# Fitting a minibinder to an Aha1-like domain

The surface covered by the binder ran from a group of strands rich in small and nonpolar side chains, across a loop of glycine, serine and proline, to a helical patch bearing aromatic rings and arginines. It belonged to the Activator of Hsp90 ATPase homologue 1/2-like C-terminal domain-containing protein of Elstera cyanobacteriorum.

Target sequence: MRWKTISIGVTDMTAALPLGTFARAGDFVDVQFDRFYSHPIDKVWRALTDPERLADWMGVSTVEAVVGGKIAMMIGSPGAMQGEILTWDAPNVLEFTWRNPTSPEAIVRYALTAEGAGTRMIFTHTHMPYTSSARMMPGWHWFFDRLGAALTGDAAAGLTYEALQDQYVATYELSGVRLGHCDA

The 66-residue minibinder met this surface with two helices and the loop between them.

Starting sequence: MSLKEKILKIFKKFLLKEGKEPEPYPYIGMSEEEILEDSKDALEGMGITEEEARKIIKEAFEEVSQ

Computed backbone of the complex, before any changes:
């Protein structure tokens, strides 16, 4: 009665994990993920910053570990990325510009906080084009599931990219940006 | 393994058609020129020129076609 009535457009995903969220301003979104990893903060920091560890869950990378240093990643189409490090405050804050074909003028930020024996990660991707959100938000979700698996040394867990994209599109009614579709 | 060899390996992984869960943003169905255009900015950031990238992409196509 006083709780949720039927929410039309929301798919019942029995394996659903916490989704990223966003705030929209015009043609752009600011995206956030809030994740907890059962691993020490220094281990999570290495997974975000060491090219050998980045290759485990994100892709072949180069990282010049200094403010003003270059960072680049091969993460697939259209995810090939080049950027410049804006903040390197180990082990708490990594921030860099993000330029790839689908998000050419963005900033990515990882903020890590120790919570007990684990780590809370607040991730943001600011100034993402709204038209890219149906591709890139489930992409980040998929990568962060793989980060969790890499930290444990296990096989990747969680939904396929296609299933995640379906969840994001259905949950947020992301129109006009799904692969093969354009609805305004 | 050198950076160029790592990049060749990742392009071959992205071009594979067999039995694996797709990575986000796979290159399946893309031409050499489309892949080059998609990747050249990131490769420049890694110190790999457009000409070197074109060669690596061509090698990846040739190797996965075997």

All structures and effects on binding described here were computed, and none was measured in a laboratory. Each step edited the working design, meaning the best binder found up to that point.

## The connecting loop and its flanking helices

Step 1 changed proline 26 to isoleucine, and predicted affinity decreased. The proline, in the binder's loop, had only grazed target Ser77, so its value may have lain in restricting the backbone. The variant could not be placed reliably and was dropped.

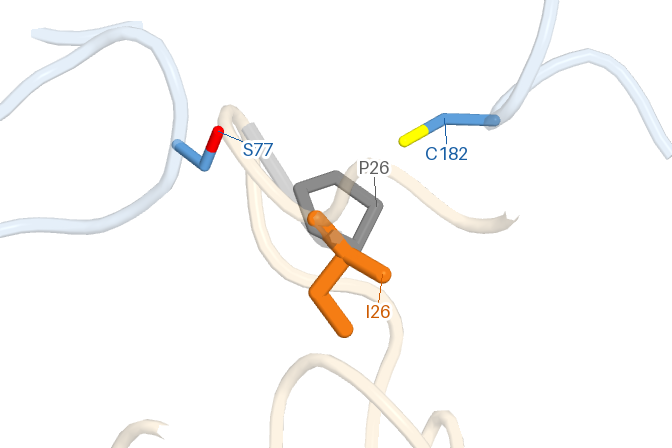
Proline 26 to isoleucine near target Ser77 and Cys182, with the old side chain gray, the new one orange and target residues blue. Throughout, dashed lines are the polar contacts of just the one model drawn; the description keeps to bonds found in a majority of the models.

Step 2, leucine 3 to isoleucine, was disfavored by the calculation. The leucine in the first helix had rested against target Thr62. Isoleucine branches closer to the backbone and suits helices less well, a possible cause, though no dependable model of the complex emerged.

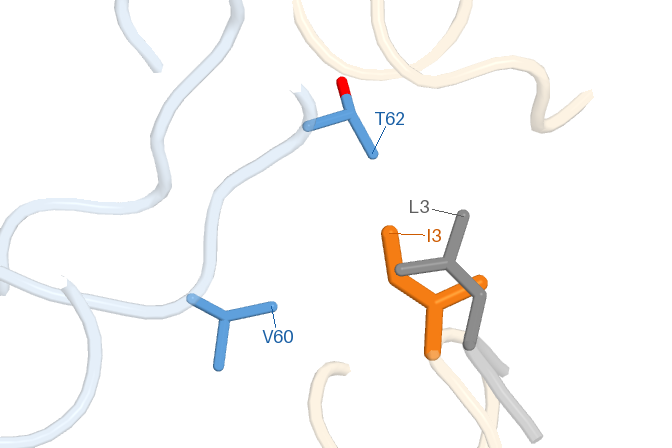
Leucine 3 to isoleucine beside target Val60 and Thr62.

In step 3, alanine 42 to serine sent computed binding sharply down. This alanine in the second helix had fitted against target Ala80 and Met81. The variant's position was uncertain, so its contacts could not explain the loss.

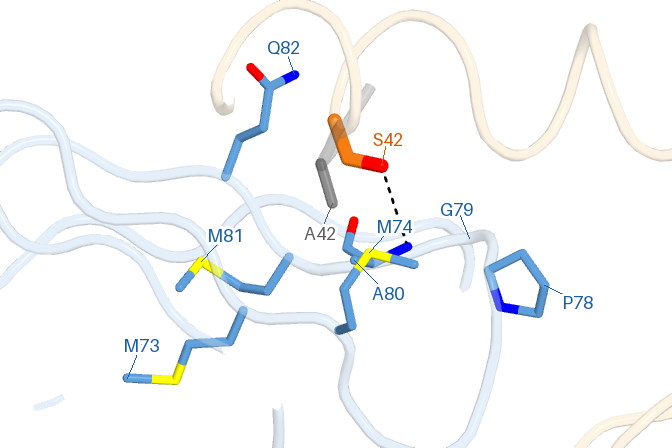
Alanine 42 to serine among target Met74, Ala80, Met81 and Gln82.

Step 4 changed proline 22 to asparagine and left predicted affinity about level. Both residues merely brushed target Trp142 from the loop, with the asparagine also skimming target Thr160 and Tyr161. Binder Tyr25 lost its hydrogen bond to the backbone of target Arg135. The starting sequence remained the working design.

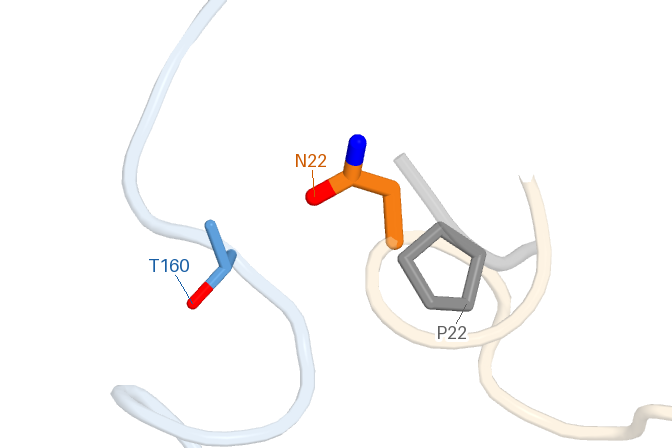
Proline 22 to asparagine near target Thr160.

## The helices against the target's strands

Step 5 combined isoleucine 10 to phenylalanine, aspartate 41 to tyrosine and alanine 42 to serine, and the modelled interaction got stronger. In the first helix, Ile10 had reached only target Val60, whereas Phe10 also covered Met74 and Ile75, nonpolar partners well suited to a ring. In the second, Tyr41 gave up the aspartate's salt bridge to target Arg99 but lay along target Met81, Gln82, Arg99, Asn100 and Pro101, keeping a backbone hydrogen bond to Gln82. Binder Ser42 retained only the contact with target Ala80.

Elsewhere, binder Ile7 and Met46 gained target Met74 and Val60, respectively, while binder Phe14 lost target Ile75. Since the serine alone had been strongly disfavored, the new rings may have offset its cost or altered its setting, but no single edit could be credited. All three were carried forward.

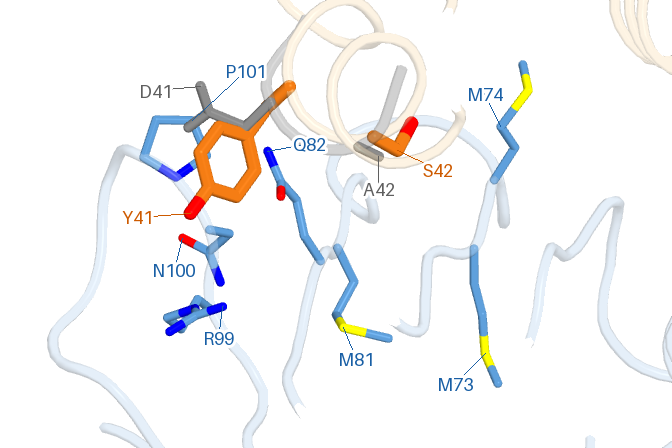
Aspartate 41 to tyrosine and alanine 42 to serine, with target Met81, Gln82, Arg99 and Pro101.

Step 6 paired isoleucine 7 to arginine with proline 26 to serine, giving what was expected to be a much weaker binder. Binder Ile7 had leaned on target Met74, a poor neighbor for a charge, and losing the proline may have loosened the loop. No reliable complex was obtained, and neither edit was kept.

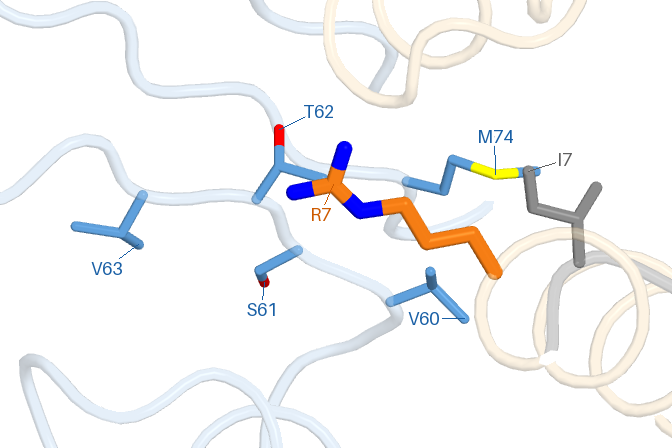
Isoleucine 7 to arginine, overlaid on the earlier design's pose near target Val60, Thr62 and Met74.

## The target's helical patch and central loop

Step 7 shortened glutamate 21 to aspartate, and predicted affinity increased. The glutamate in the binder's loop had formed a salt bridge with target Arg146, while the aspartate settled against target Trp142. Binder Phe14 also regained target Ile75. The shorter side chain perhaps let the loop seat better while preserving its charge. Asp21 joined the working design.

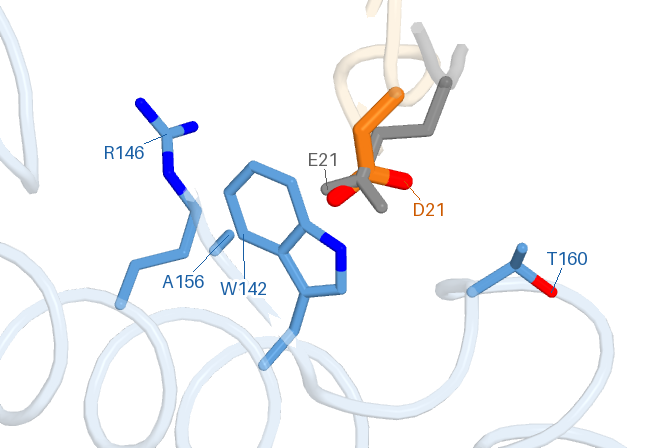
Glutamate 21 to aspartate beside target Trp142 and Arg146.

With aspartate 38 to histidine in step 8, computed binding went far down. From the second helix, the aspartate had hydrogen-bonded to target Ser77, which the histidine touched without bonding. Binder Tyr25 lost its backbone hydrogen bond to that serine, and binder Phe14 left target Ile75 and Gly76. The bulkier ring seemed to disturb the fit along the target's loop, and the aspartate stayed.

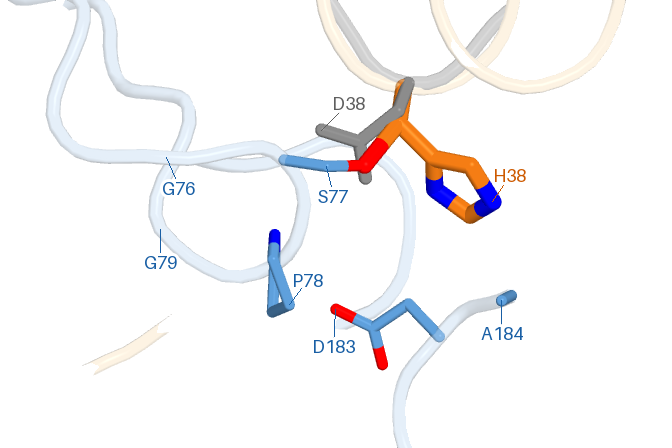
Aspartate 38 to histidine against target Gly76, Ser77, Pro78 and Gly79.

## The nonpolar face of the first helix

Step 9, isoleucine 7 to aspartate with lysine 13 to glutamate, was heavily disfavored by the calculation. Binder Lys13 had made no lasting contact, so a carboxylate replacing the isoleucine beside target Met74 was the likelier cause. With the variant's placement unresolved, this remained an inference.

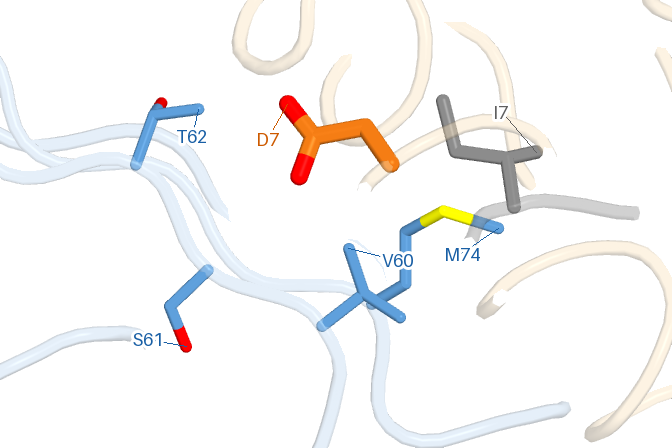
Isoleucine 7 to aspartate, superimposed on the earlier design's pose near target Val60, Thr62 and Met74.

Step 10 changed phenylalanine 10 to valine and phenylalanine 14 to glutamate, and the modelled interaction became much weaker. Together the rings had covered target Val60, Met74, Ile75 and Gly76. The valine reached only Met74, and the glutamate found no stable partner. Binder Tyr25 and Met30 also lost target Arg135 and Ser77, respectively, suggesting that this helix helped position the loop. Both phenylalanines were retained.

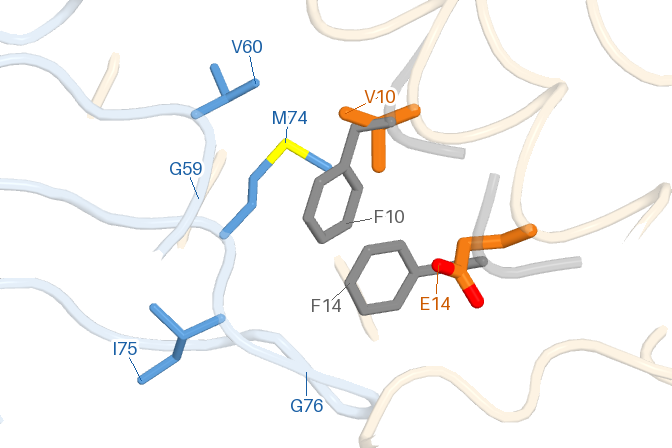
Phenylalanine 10 to valine and phenylalanine 14 to glutamate, with target Val60, Met74, Ile75 and Gly76.

## The binder's loop and second helix

Step 11 introduced isoleucine 7 to methionine, glutamate 23 to aspartate and tyrosine 25 to proline, and predicted affinity decreased steeply. Binder Ile7 had contacted target Met74, and binder Glu23 had scarcely met target Trp142. Binder Tyr25, however, had nestled among target Gly76, Ser77, Arg135 and Phe143, hydrogen-bonding to the backbones of Ser77 and Arg135. Proline lacks the aromatic ring, hydroxyl and backbone NH, making it the main suspect, although this discarded variant gave no trustworthy structure.

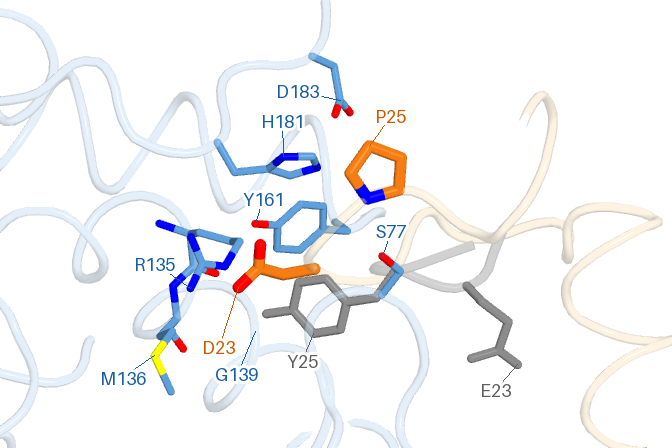
Tyrosine 25 to proline and glutamate 23 to aspartate, laid onto the earlier design's pose near target Ser77, Arg135 and Tyr161.

Step 12 changed glutamate 23 to methionine, tyrosine 25 to methionine and tyrosine 41 to serine, and computed binding fell greatly. Binder Met23 gained packing against target Trp142 and Phe143. Binder Met25 stayed on the target's loop but made neither of the tyrosine's hydrogen bonds, and binder Ser41 kept only the backbone bond to target Gln82. The added nonpolar contact apparently could not repay the removal of both rings.

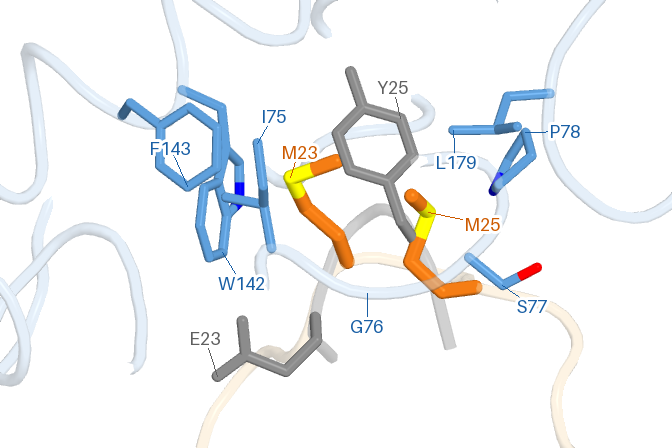
Tyrosine 25 to methionine and glutamate 23 to methionine, with target Ser77, Pro78, Trp142 and Phe143.

Step 13 made three edits in the second helix, tyrosine 41 to threonine, glutamate 44 to tyrosine and methionine 46 to leucine, and the calculation strongly disfavored them. Binder Glu44 had only grazed target Gln82, but binder Met46 had stretched across target Val60 to Thr62 and Ala72 to Met74. Branched leucine may have fitted there poorly, and threonine offered less surface than tyrosine. The new contacts could not be established.

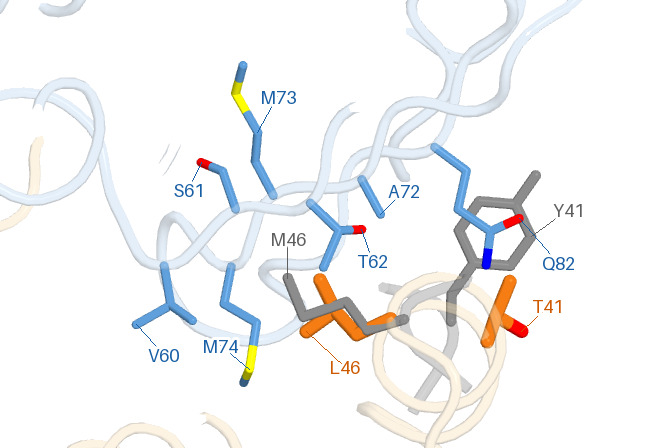
Methionine 46 to leucine and tyrosine 41 to threonine, with target Thr62, Ala72, Met74 and Gln82.

In step 14, proline 24 to serine, tyrosine 25 to glutamate and serine 42 to valine made the modelled interaction far weaker. Binder Pro24 had lain against target Trp142, Phe143 and Tyr161, and neither new loop residue held on to the target. Binder Val42 reached beyond target Ala80 to Ala72, Met73, Met74 and Gly79. The whole binder shifted, bringing its Pro22 onto the aromatic patch while its Phe10 and Phe14 lost target Ile75. The extra contacts evidently did not compensate.

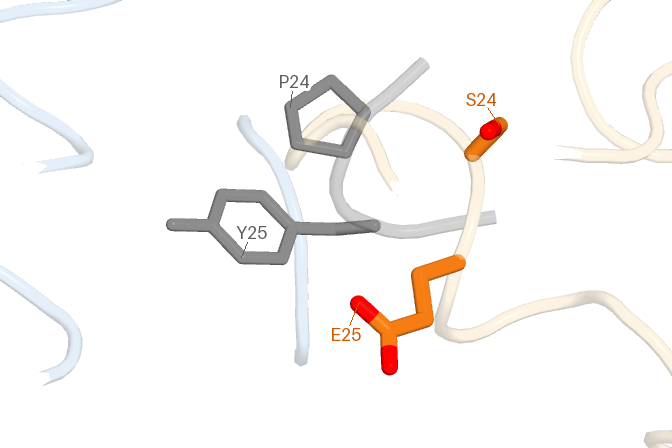
Tyrosine 25 to glutamate and proline 24 to serine, with the old binder laid onto the new pose and no target residue near enough to draw.

Step 15 repeated proline 26 to isoleucine on the current working design, and predicted affinity decreased by a large margin. The isoleucine traded a glancing contact with target Ser77 for packing against target His181. Meanwhile, binder Tyr25 lost its backbone bond to Ser77, and binder Phe14 left target Ile75 and Gly76. This supported the idea that the proline shaped the loop for its neighbors.

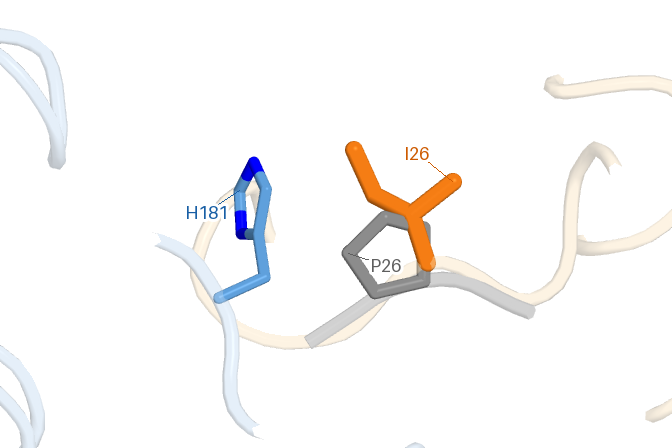
Proline 26 to isoleucine beside target His181.

After step 16, tyrosine 41 to threonine with methionine 46 to asparagine, the design was expected to be a far weaker binder. No convincing placement was found. Shrinking the residue beside target Met81 and Pro101, or setting a polar amide against target Ala72 and Met74, could each have contributed. The working design was still that of step 7.

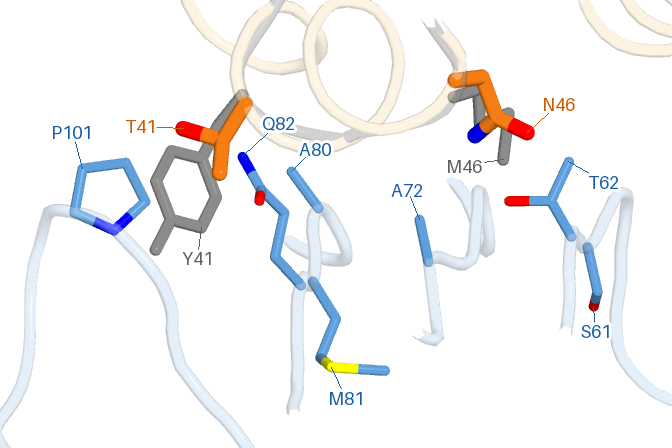
Methionine 46 to asparagine and tyrosine 41 to threonine, with target Thr62, Ala72, Met81 and Pro101.

Step 17 changed isoleucine 28 to tyrosine and glycine 45 to valine, and computed binding went up. Loop position 28 made no persistent contact in either form. In the second helix, the valine packed against target Lys70, Ala72 and Gln82, which the glycine had hardly reached, and binder Ser42 gained a hydrogen bond to the backbone of target Met81. Filling this gap was a plausible cause, though the edits were not separated. Both were kept, even though binder Ile7 lost target Met74, binder Phe10 lost target Val60, and binder Asp38 lost its hydrogen bond to target Ser77.

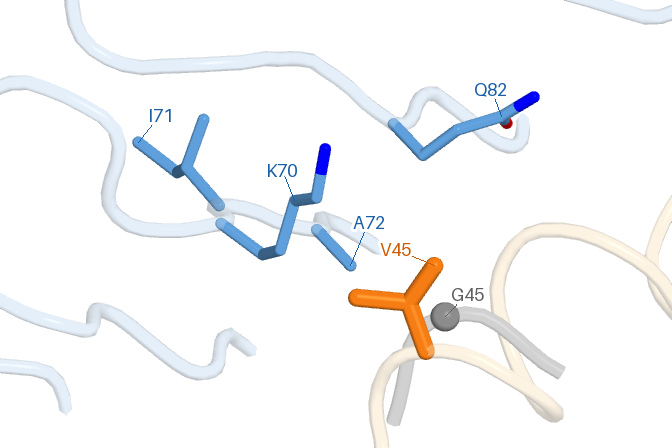
Glycine 45 to valine among target Lys70, Ile71, Ala72 and Gln82.

## The interface as a whole

The design from step 17 was the best overall, with a confidently modelled interface and a predicted affinity far above that of the start. It carried Phe10, Asp21, Tyr28, Tyr41, Ser42 and Val45.

Final sequence: MSLKEKILKFFKKFLLKEGKDPEPYPYYGMSEEEILEDSKYSLEVMGITEEEARKIIKEAFEEVSQ

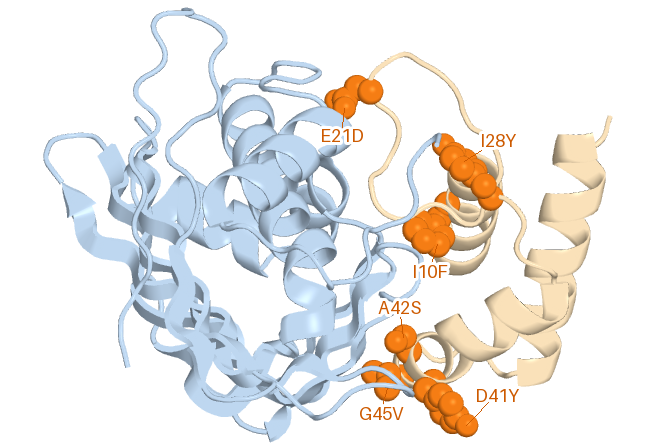
The final complex, with the target pale blue, the binder pale orange and side chains that differ from the start as orange spheres.

The predictions favored nonpolar cover around target Met74 and Ile75, supplied by binder Phe10, Phe11, Phe14, Leu43 and a flexible Met46, with Val45 extending it to target Ala72. They favored a small residue at binder position 42, where serine succeeded only alongside other edits. Every variant replacing binder Tyr41 fared badly, but that residue was never tested alone and was not among the final model's main contacts.

In the binder's loop, the calculations favored Pro24 against the aromatic patch, Tyr25 bridging target Ser77 and Arg135, and proline at position 26. Short acidic side chains were preferred at binder positions 21 and 38, and in the final model Asp21 bonded to both target Trp142 and Arg146. The designs to avoid, by these predictions, put charge on the first helix's nonpolar face, stripped rings from the interface, or gained a local contact at the expense of the fit along the target's central loop.